Side-chain swaps in a nanobody against holo-[acyl-carrier-protein] synthase

The target was holo-[acyl-carrier-protein] synthase from Chlamydiota: MIRGLGIDIIEVARINKVLEGENGRSFLERVFTSTESDYCRRHRSSAKHFAGRWAAKEAIAKALGTGLREEINWTDIEILNDDQGKPYVILSGRLNQKFENPNIMISISHCDTHASAVAIWTT

The starting nanobody, numbered sequentially along its chain, was: EVQLVESGGGLVQPGGSLTLSCAASGFTVGDYDMAWYRQAPGKKRELVAGIDLIGTTKYMDSVKGRFTISRDNAKNSVYLQMNSLRAEDTAVYYCARIPPNSMLYEQGADSWGQGTLVTVSS

Computed backbone of the complex, before any changes:
Amino acid sequence: MIRGLGIDIIEVARINKVLEGENGRSFLERVFTSTESDYCRRHRSSAKHFAGRWAAKEAIAKALGTGLREEINWTDIEILNDDQGKPYVILSGRLNQKFENPNIMISISHCDTHASAVAIWTT
Amino acid sequence: EVQLVESGGGLVQPGGSLTLSCAASGFTVGDYDMAWYRQAPGKKRELVAGIDLIGTTKYMDSVKGRFTISRDNAKNSVYLQMNSLRAEDTAVYYCARIPPNSMLYEQGADSWGQGTLVTVSS
């Protein structure tokens, strides 16, 4: 049963502009875990991979439908890759407790100019 | 110490324009999602506009196309350009900083300014 759906699309250039600016380090530390940042930095075009994860986190927040008083932080959502490069989601203990261990499926796509992600909350 | 100081409020006729300014100190405005809220007498405080870490903006439905939020990192300031003002826009407007790392504007702010009054009347 589908309990929520979220989608997000973002211009890679917006991410790249922030990464290249004075606030780039602060941005990385606030939005991404060290594991996520390490993975993205292994790629020459790291901005696409950061943009994909941004879009995925936005899509997940939308799928959880959190216009309520529940706080979701950027690092409560971690996007990792398996041995075959497929992205998957790890939620913080706090989010798992709040949403009763939600099953979240994601897909991420990008091109030179945009990244997009979809998230589905299922039971 | 974190401070937010609003200015630019005042009396304006319907259809008029105002620009609200928010000068921030004690933090770098580019490191936070920033927002404008408003509160009319007898009503709940409501989100008017927000701007996130990468510059994406959000507006309440009733102000879309009339209001524009912007951020100037060099001046450590946030602005709200208000055009085509209506009587229902009369309120105290608050500049707000969204809690660090939060993804949700609707959860409210961790820091507020004192507010600036906007009155729209003939």
């Amino acid at each position: 049963m589908i309990r929520g759906l979220g989608i997000d699309i973002i211009e890679v250039a917006r991410i790249n502009k922030v990464l290249e600016g004075e606030n780039g380090r602060s941005f990385l530390e606030r939005v991404f875990t060290s594991t996520e940042s390490d993975y993205c930095r292994r790629h020459r075009s790291s901005a696409k991979h950061f943009a994909g994860r941004w879009a995925a986190k936005e899509a997940i927040a939308k799928a959880l439908g959190t216009g309520l008083r529940e706080e979701i932080n950027w690092t409560d959502i971690e996007i990792l890759n398996d041995d075959q490069g497929k992205p998957y989601v790890i939620l913080s203990g706090r989010l798992n407790q709040k949403f009763e261990n939600p099953n979240i499926m994601i897909s991420i796509s990008h091109c030179d100019t945009h990244a997009s992600a979809v998230a589905i909350w299922t039971t | 110490e974190v401070q937010l100081v609003e200015s630019g409020g005042g009396l304006v006729q319907p259809g008029g324009s105002l620009t609200l300014s928010c000068a921030a100190s004690g933090f770098t405005v580019g490191d936070y999602d920033m927002a404008w809220y408003r509160q009319a007498p007898g009503k709940k405080r409501e989100l008017v506009a927000g701007i996130d870490l990468i510059g994406t903006t959000k507006y309440m439905d009733s102000v879309k196309g009339r209001f524009t939020i912007s951020r100037d990192n060099a001046k450590n300031s946030v602005y709200l350009q208000m055009n085509s003002l209506r009587a229902e826009d009369t309120a105290v407007y608050y500049c707000a900083r969204i809690p660090p790392n939060s993804m949700l504007y609707e959860q409210g702010a961790d820091s507020w300014g004192q507010g600036t009054l906007v009155t729209v009347s003939s």

All structures and binding effects described here came from computation, not experiment.

The I54V swap in CDR2 was judged neutral for predicted binding. I54 lay against a hydrophobic patch formed by target I10, I15, V18, F27 and W54. The shorter valine kept the last three and made a backbone hydrogen bond to target R14, which apparently sufficed. The starting design remained the template.

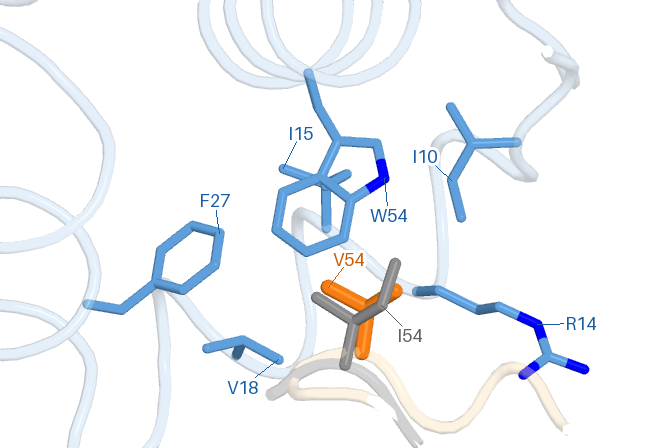
I54V beside target I10, R14, I15, V18, F27 and W54, with the old side chain gray, the new one orange and target residues blue. Here and below, any dashes link polar atoms that lie close in one sampled model; some don't hold up in repeat predictions, and the text doesn't count them.

Following D33Q in CDR1, predicted affinity increased relative to the template. The aspartate had no stable target contact, whereas glutamine grazed target W74. Elsewhere, new contacts included a backbone hydrogen bond from binder S102 to target W74, so the benefit may have been largely indirect. This mutant became the template.

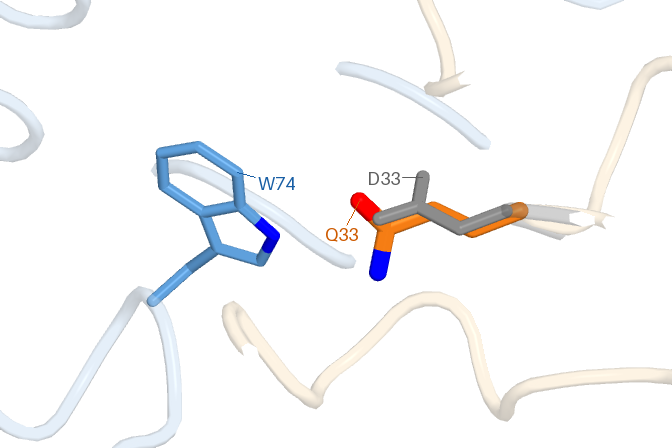
D33Q with target W74.

Introducing G30N produced no shift in modelled binding. Glycine and asparagine both only brushed target N23, suggesting that the added amide found no useful partner. The swap was not retained.

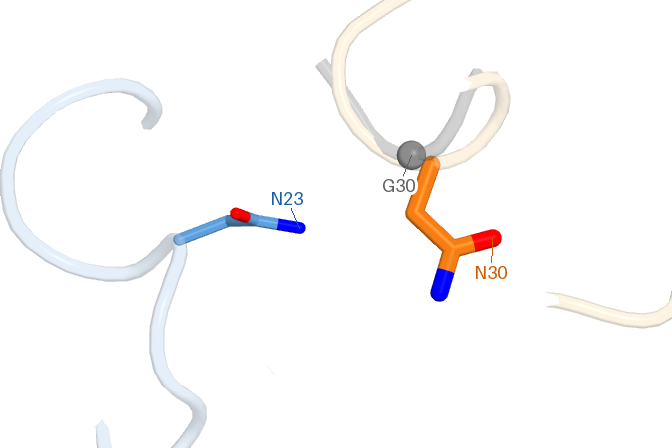
G30N with target N23.

The CDR3 pair P99K+L104S was rated a gain for predicted binding. Where proline had made no lasting contact, K99 formed a salt bridge with target E71. L104 had only skimmed target G67, E70 and I72, and serine stayed similarly peripheral. Both charge pairing and removal of an underused hydrophobic group could have helped, but neither swap was tested alone. Both entered the template.

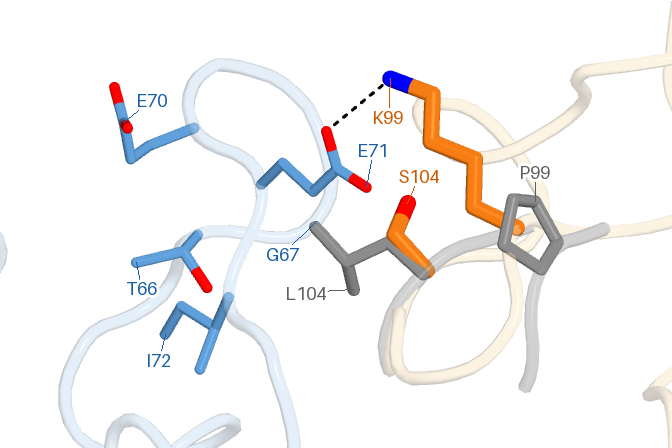
P99K+L104S with target T66, G67, E70, E71 and I72.

After D31Q+D52L, computed affinity fell below that of the template. Q31 preserved the hydrogen bonds to target N23 and R30 but lost the one to S26. L52 still rested on target W54 and removed a negative charge near target E58, yet any relief of repulsion was evidently outweighed. The two effects could not be separated here, and neither swap was kept.

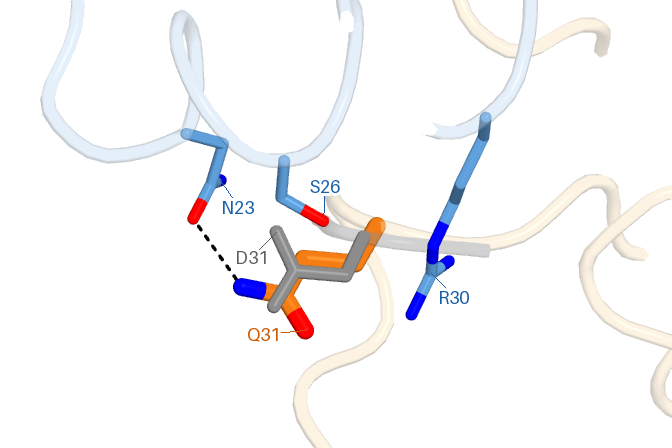
D31Q with target N23, S26 and R30.

Introducing I54K+G55D brought a large decline in predicted binding, and the mutant could not be placed reliably on the target. In the template, I54 covered the hydrophobic patch while the G55 backbone hydrogen-bonded to target R14. Burying a lysine among nonpolar residues was a plausible cause, although the aspartate may also have disturbed the loop. The pair was discarded.

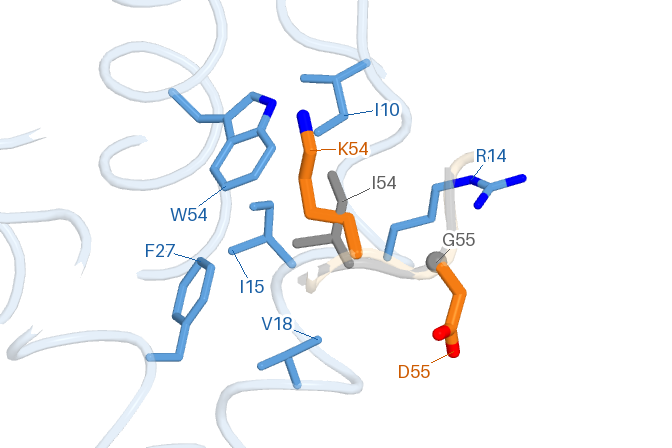
I54K+G55D laid onto the template's pose, with target I10, R14, I15, V18, F27 and W54.

On its own, D52M counted as a loss for modelled binding. Methionine kept the contact with target W54, reached W74 and removed the like charge near target E58, which now paired with binder K58. However, binder I54 lost its packing against target R14, and binder Q107 its hydrogen bond to target L68. The larger side chain may have shifted the interface unfavorably, and the template kept D52.

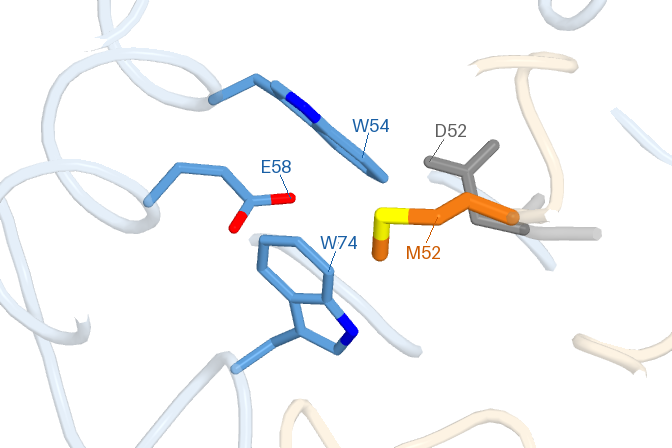
D52M with target W54, E58 and W74.

With D31Y, expected affinity was maintained. Tyrosine exchanged the aspartate's hydrogen bonds to target N23 and S26 for packing against N23, while the backbone hydrogen bond to target R30 persisted. The side-chain bonds therefore seemed replaceable. The template was unchanged.

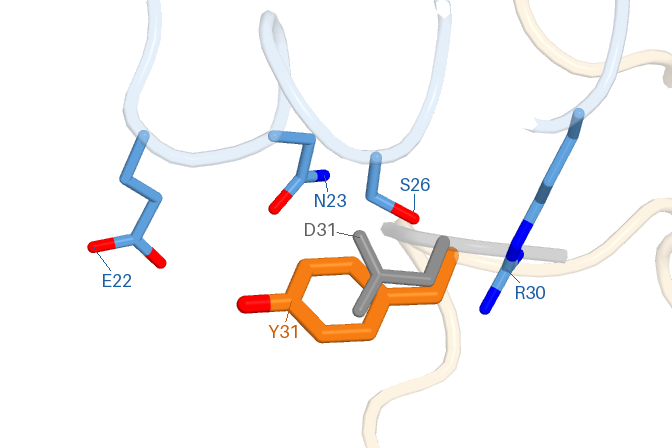
D31Y with target E22, N23, S26 and R30.

Making the S102G swap led to weaker predicted binding. The serine had both packed against target E71 and hydrogen-bonded to it, whereas glycine retained only the backbone bond to target W74. Losing these contacts, perhaps along with some CDR3 rigidity, probably accounted for the decline. S102 stayed in place.

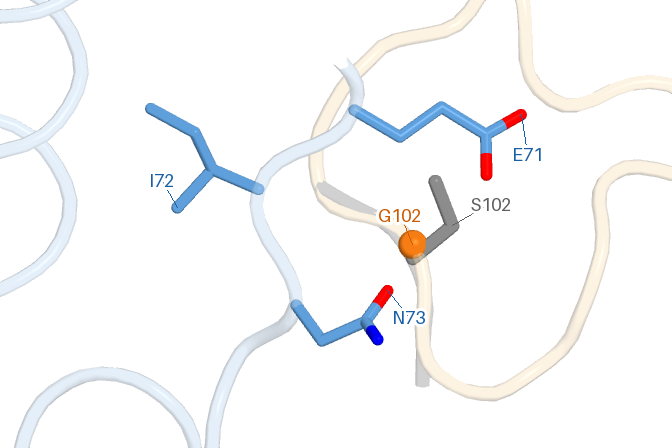
S102G with target E71, I72 and N73.

D52S emerged as a winner in the binding predictions. Serine remained against target W54 without placing a negative charge near E58, and target R14 gained a backbone hydrogen bond from binder I54 and packing from binder T56. Because the leucine and methionine mutants had also removed the charge but fared worse, the site appeared to favor a side chain that was small and polar as well as neutral. D52S joined the template.

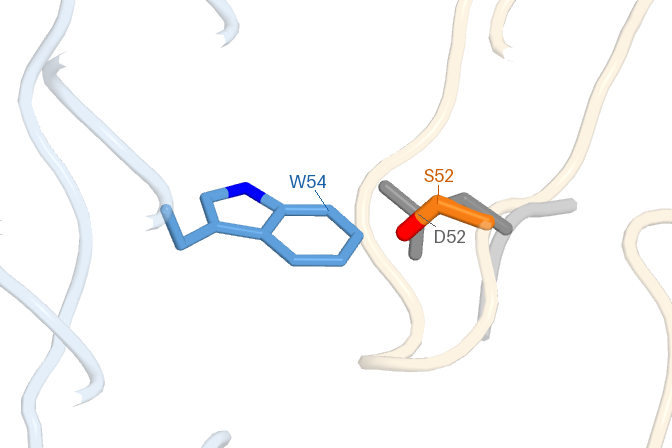
D52S with target W54.

Following Y32F+I54R, predicted affinity dropped sharply, and no dependable bound arrangement emerged. Y32 had made only marginal contact with target R30, whereas I54 had been central to the hydrophobic patch. As in the lysine mutant, a charge at binder position 54 was the likelier cause, though it was again not isolated. Neither swap was carried forward.

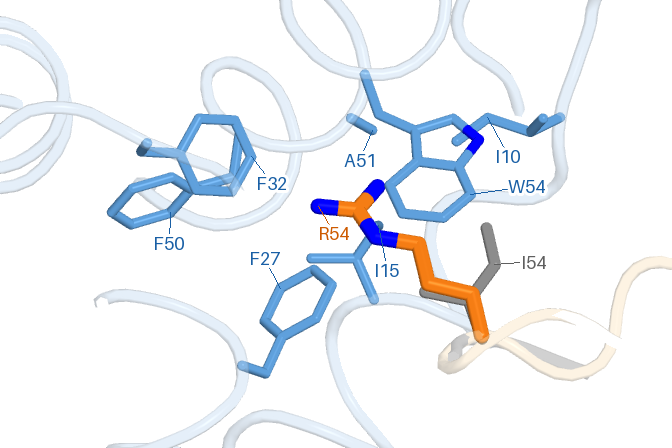
I54R laid onto the template's pose, with target I10, I15, F27, F32, F50, A51 and W54.

Introducing L53E caused a steep decline in computed binding. Leucine had lain against the aromatic target residues F27 and W54. Glutamate gave up both for a salt bridge with target R30, and binder S102 also lost its hold on target E71. The new ion pair apparently could not replace the nonpolar packing, so L53 was retained.

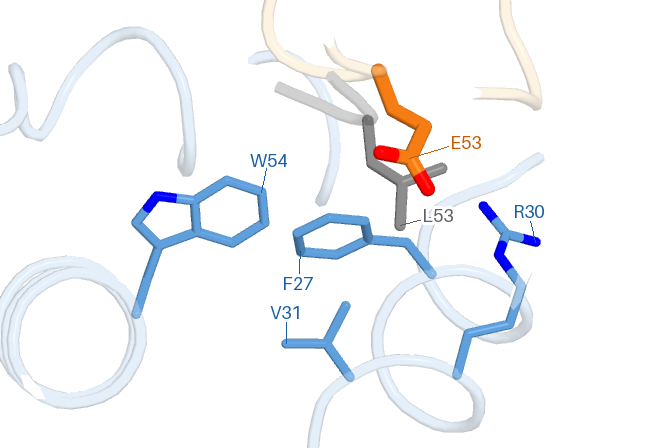
L53E with target F27, R30, V31 and W54.

T28H+G30N was classed as neutral for predicted binding. Histidine lost the threonine's faint contact with target N23, and N30 touched that residue as lightly as glycine had. Both positions seemed too peripheral to matter much, and the template stood.

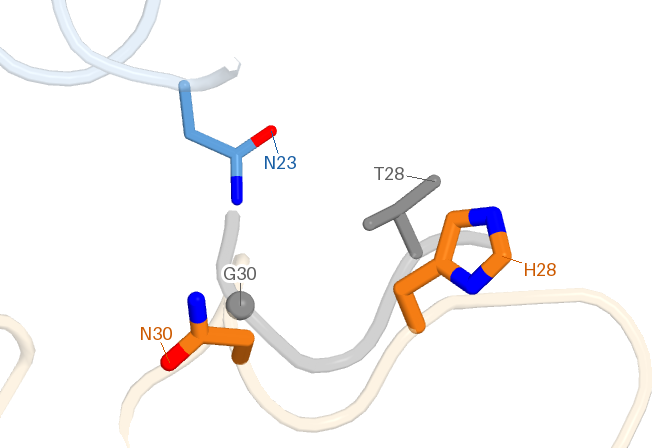
T28H+G30N with target N23.

After G55N+P100E, modelled affinity held at about the template's level. N55 preserved the backbone hydrogen bond to target R14, and E100 added a salt bridge to the packing that proline had made against target R30. The contacts did not explain why the extra bridge brought no net gain. The pair was not adopted.

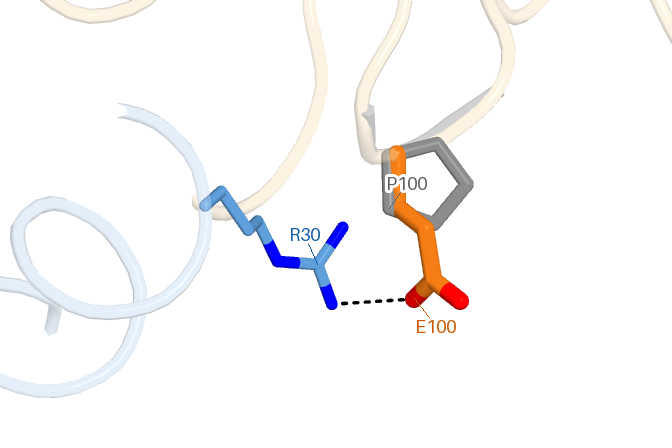
P100E with target R30.

Swapping in S104Y yielded a decline in expected binding. Serine had scarcely reached target I72, while tyrosine packed against both E71 and I72, so added contact alone did not account for the result. Together with the earlier gain when leucine was replaced alongside P99K, it suggested that bulk was unwelcome here. The template kept S104.

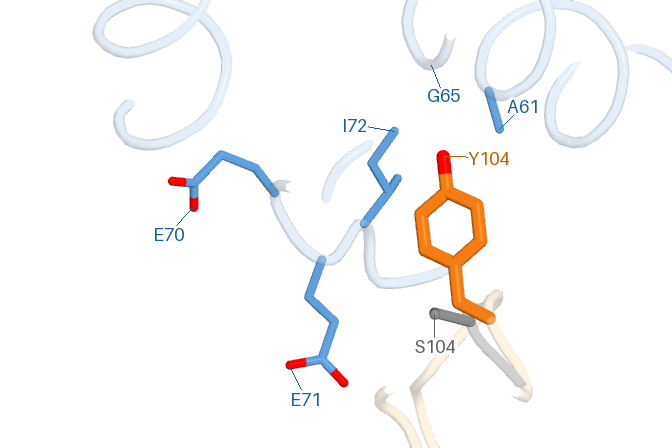
S104Y with target A61, G65, E70, E71 and I72.

D31G ranked as neutral for predicted binding. Glycine lost the hydrogen bonds to target N23 and S26 but kept the backbone bond to R30. As with tyrosine, this implied that the side chain at this position contributed little. The swap was not kept.

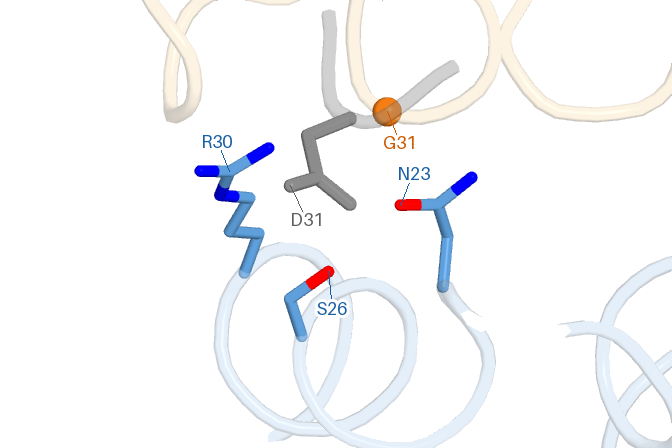
D31G with target N23, S26 and R30.

The best design overall carried D33Q+D52S+P99K+L104S and was predicted to bind far better than the starting nanobody, with a confidently modelled interface. Its sequence was: EVQLVESGGGLVQPGGSLTLSCAASGFTVGDYQMAWYRQAPGKKRELVAGISLIGTTKYMDSVKGRFTISRDNAKNSVYLQMNSLRAEDTAVYYCARIKPNSMSYEQGADSWGQGTLVTVSS

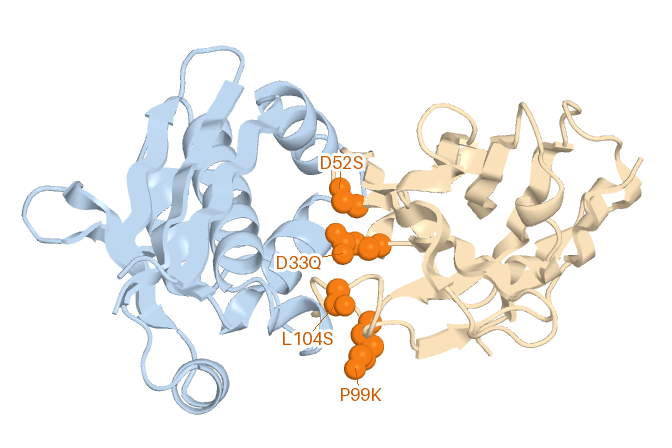
The final complex, with the target pale blue, the binder pale orange and side chains that differ from the start as orange spheres.

Overall, the predictions favored a binder with hydrophobic side chains at CDR2 positions 53 and 54, covering the patch around target F27 and W54. Leucine served at 53 and either isoleucine or valine at 54, with a small, neutral serine preferred at 52 near target E58. In CDR3, they favored serine at 102 and the combination of lysine at 99 with serine at 104, with K99 and S102 both engaging target E71. Binder N101, M103 and Q107 were never varied, but in the model they held the target stretch from L68 to W74 through packing and hydrogen bonds to its backbone. In CDR1, glutamine was preferred to aspartate at 33, while positions 28, 30 and 31 offered no gain. The changes to avoid were charge at binder position 53 and probably 54, bulky side chains at 52 or 104, and glycine at 102.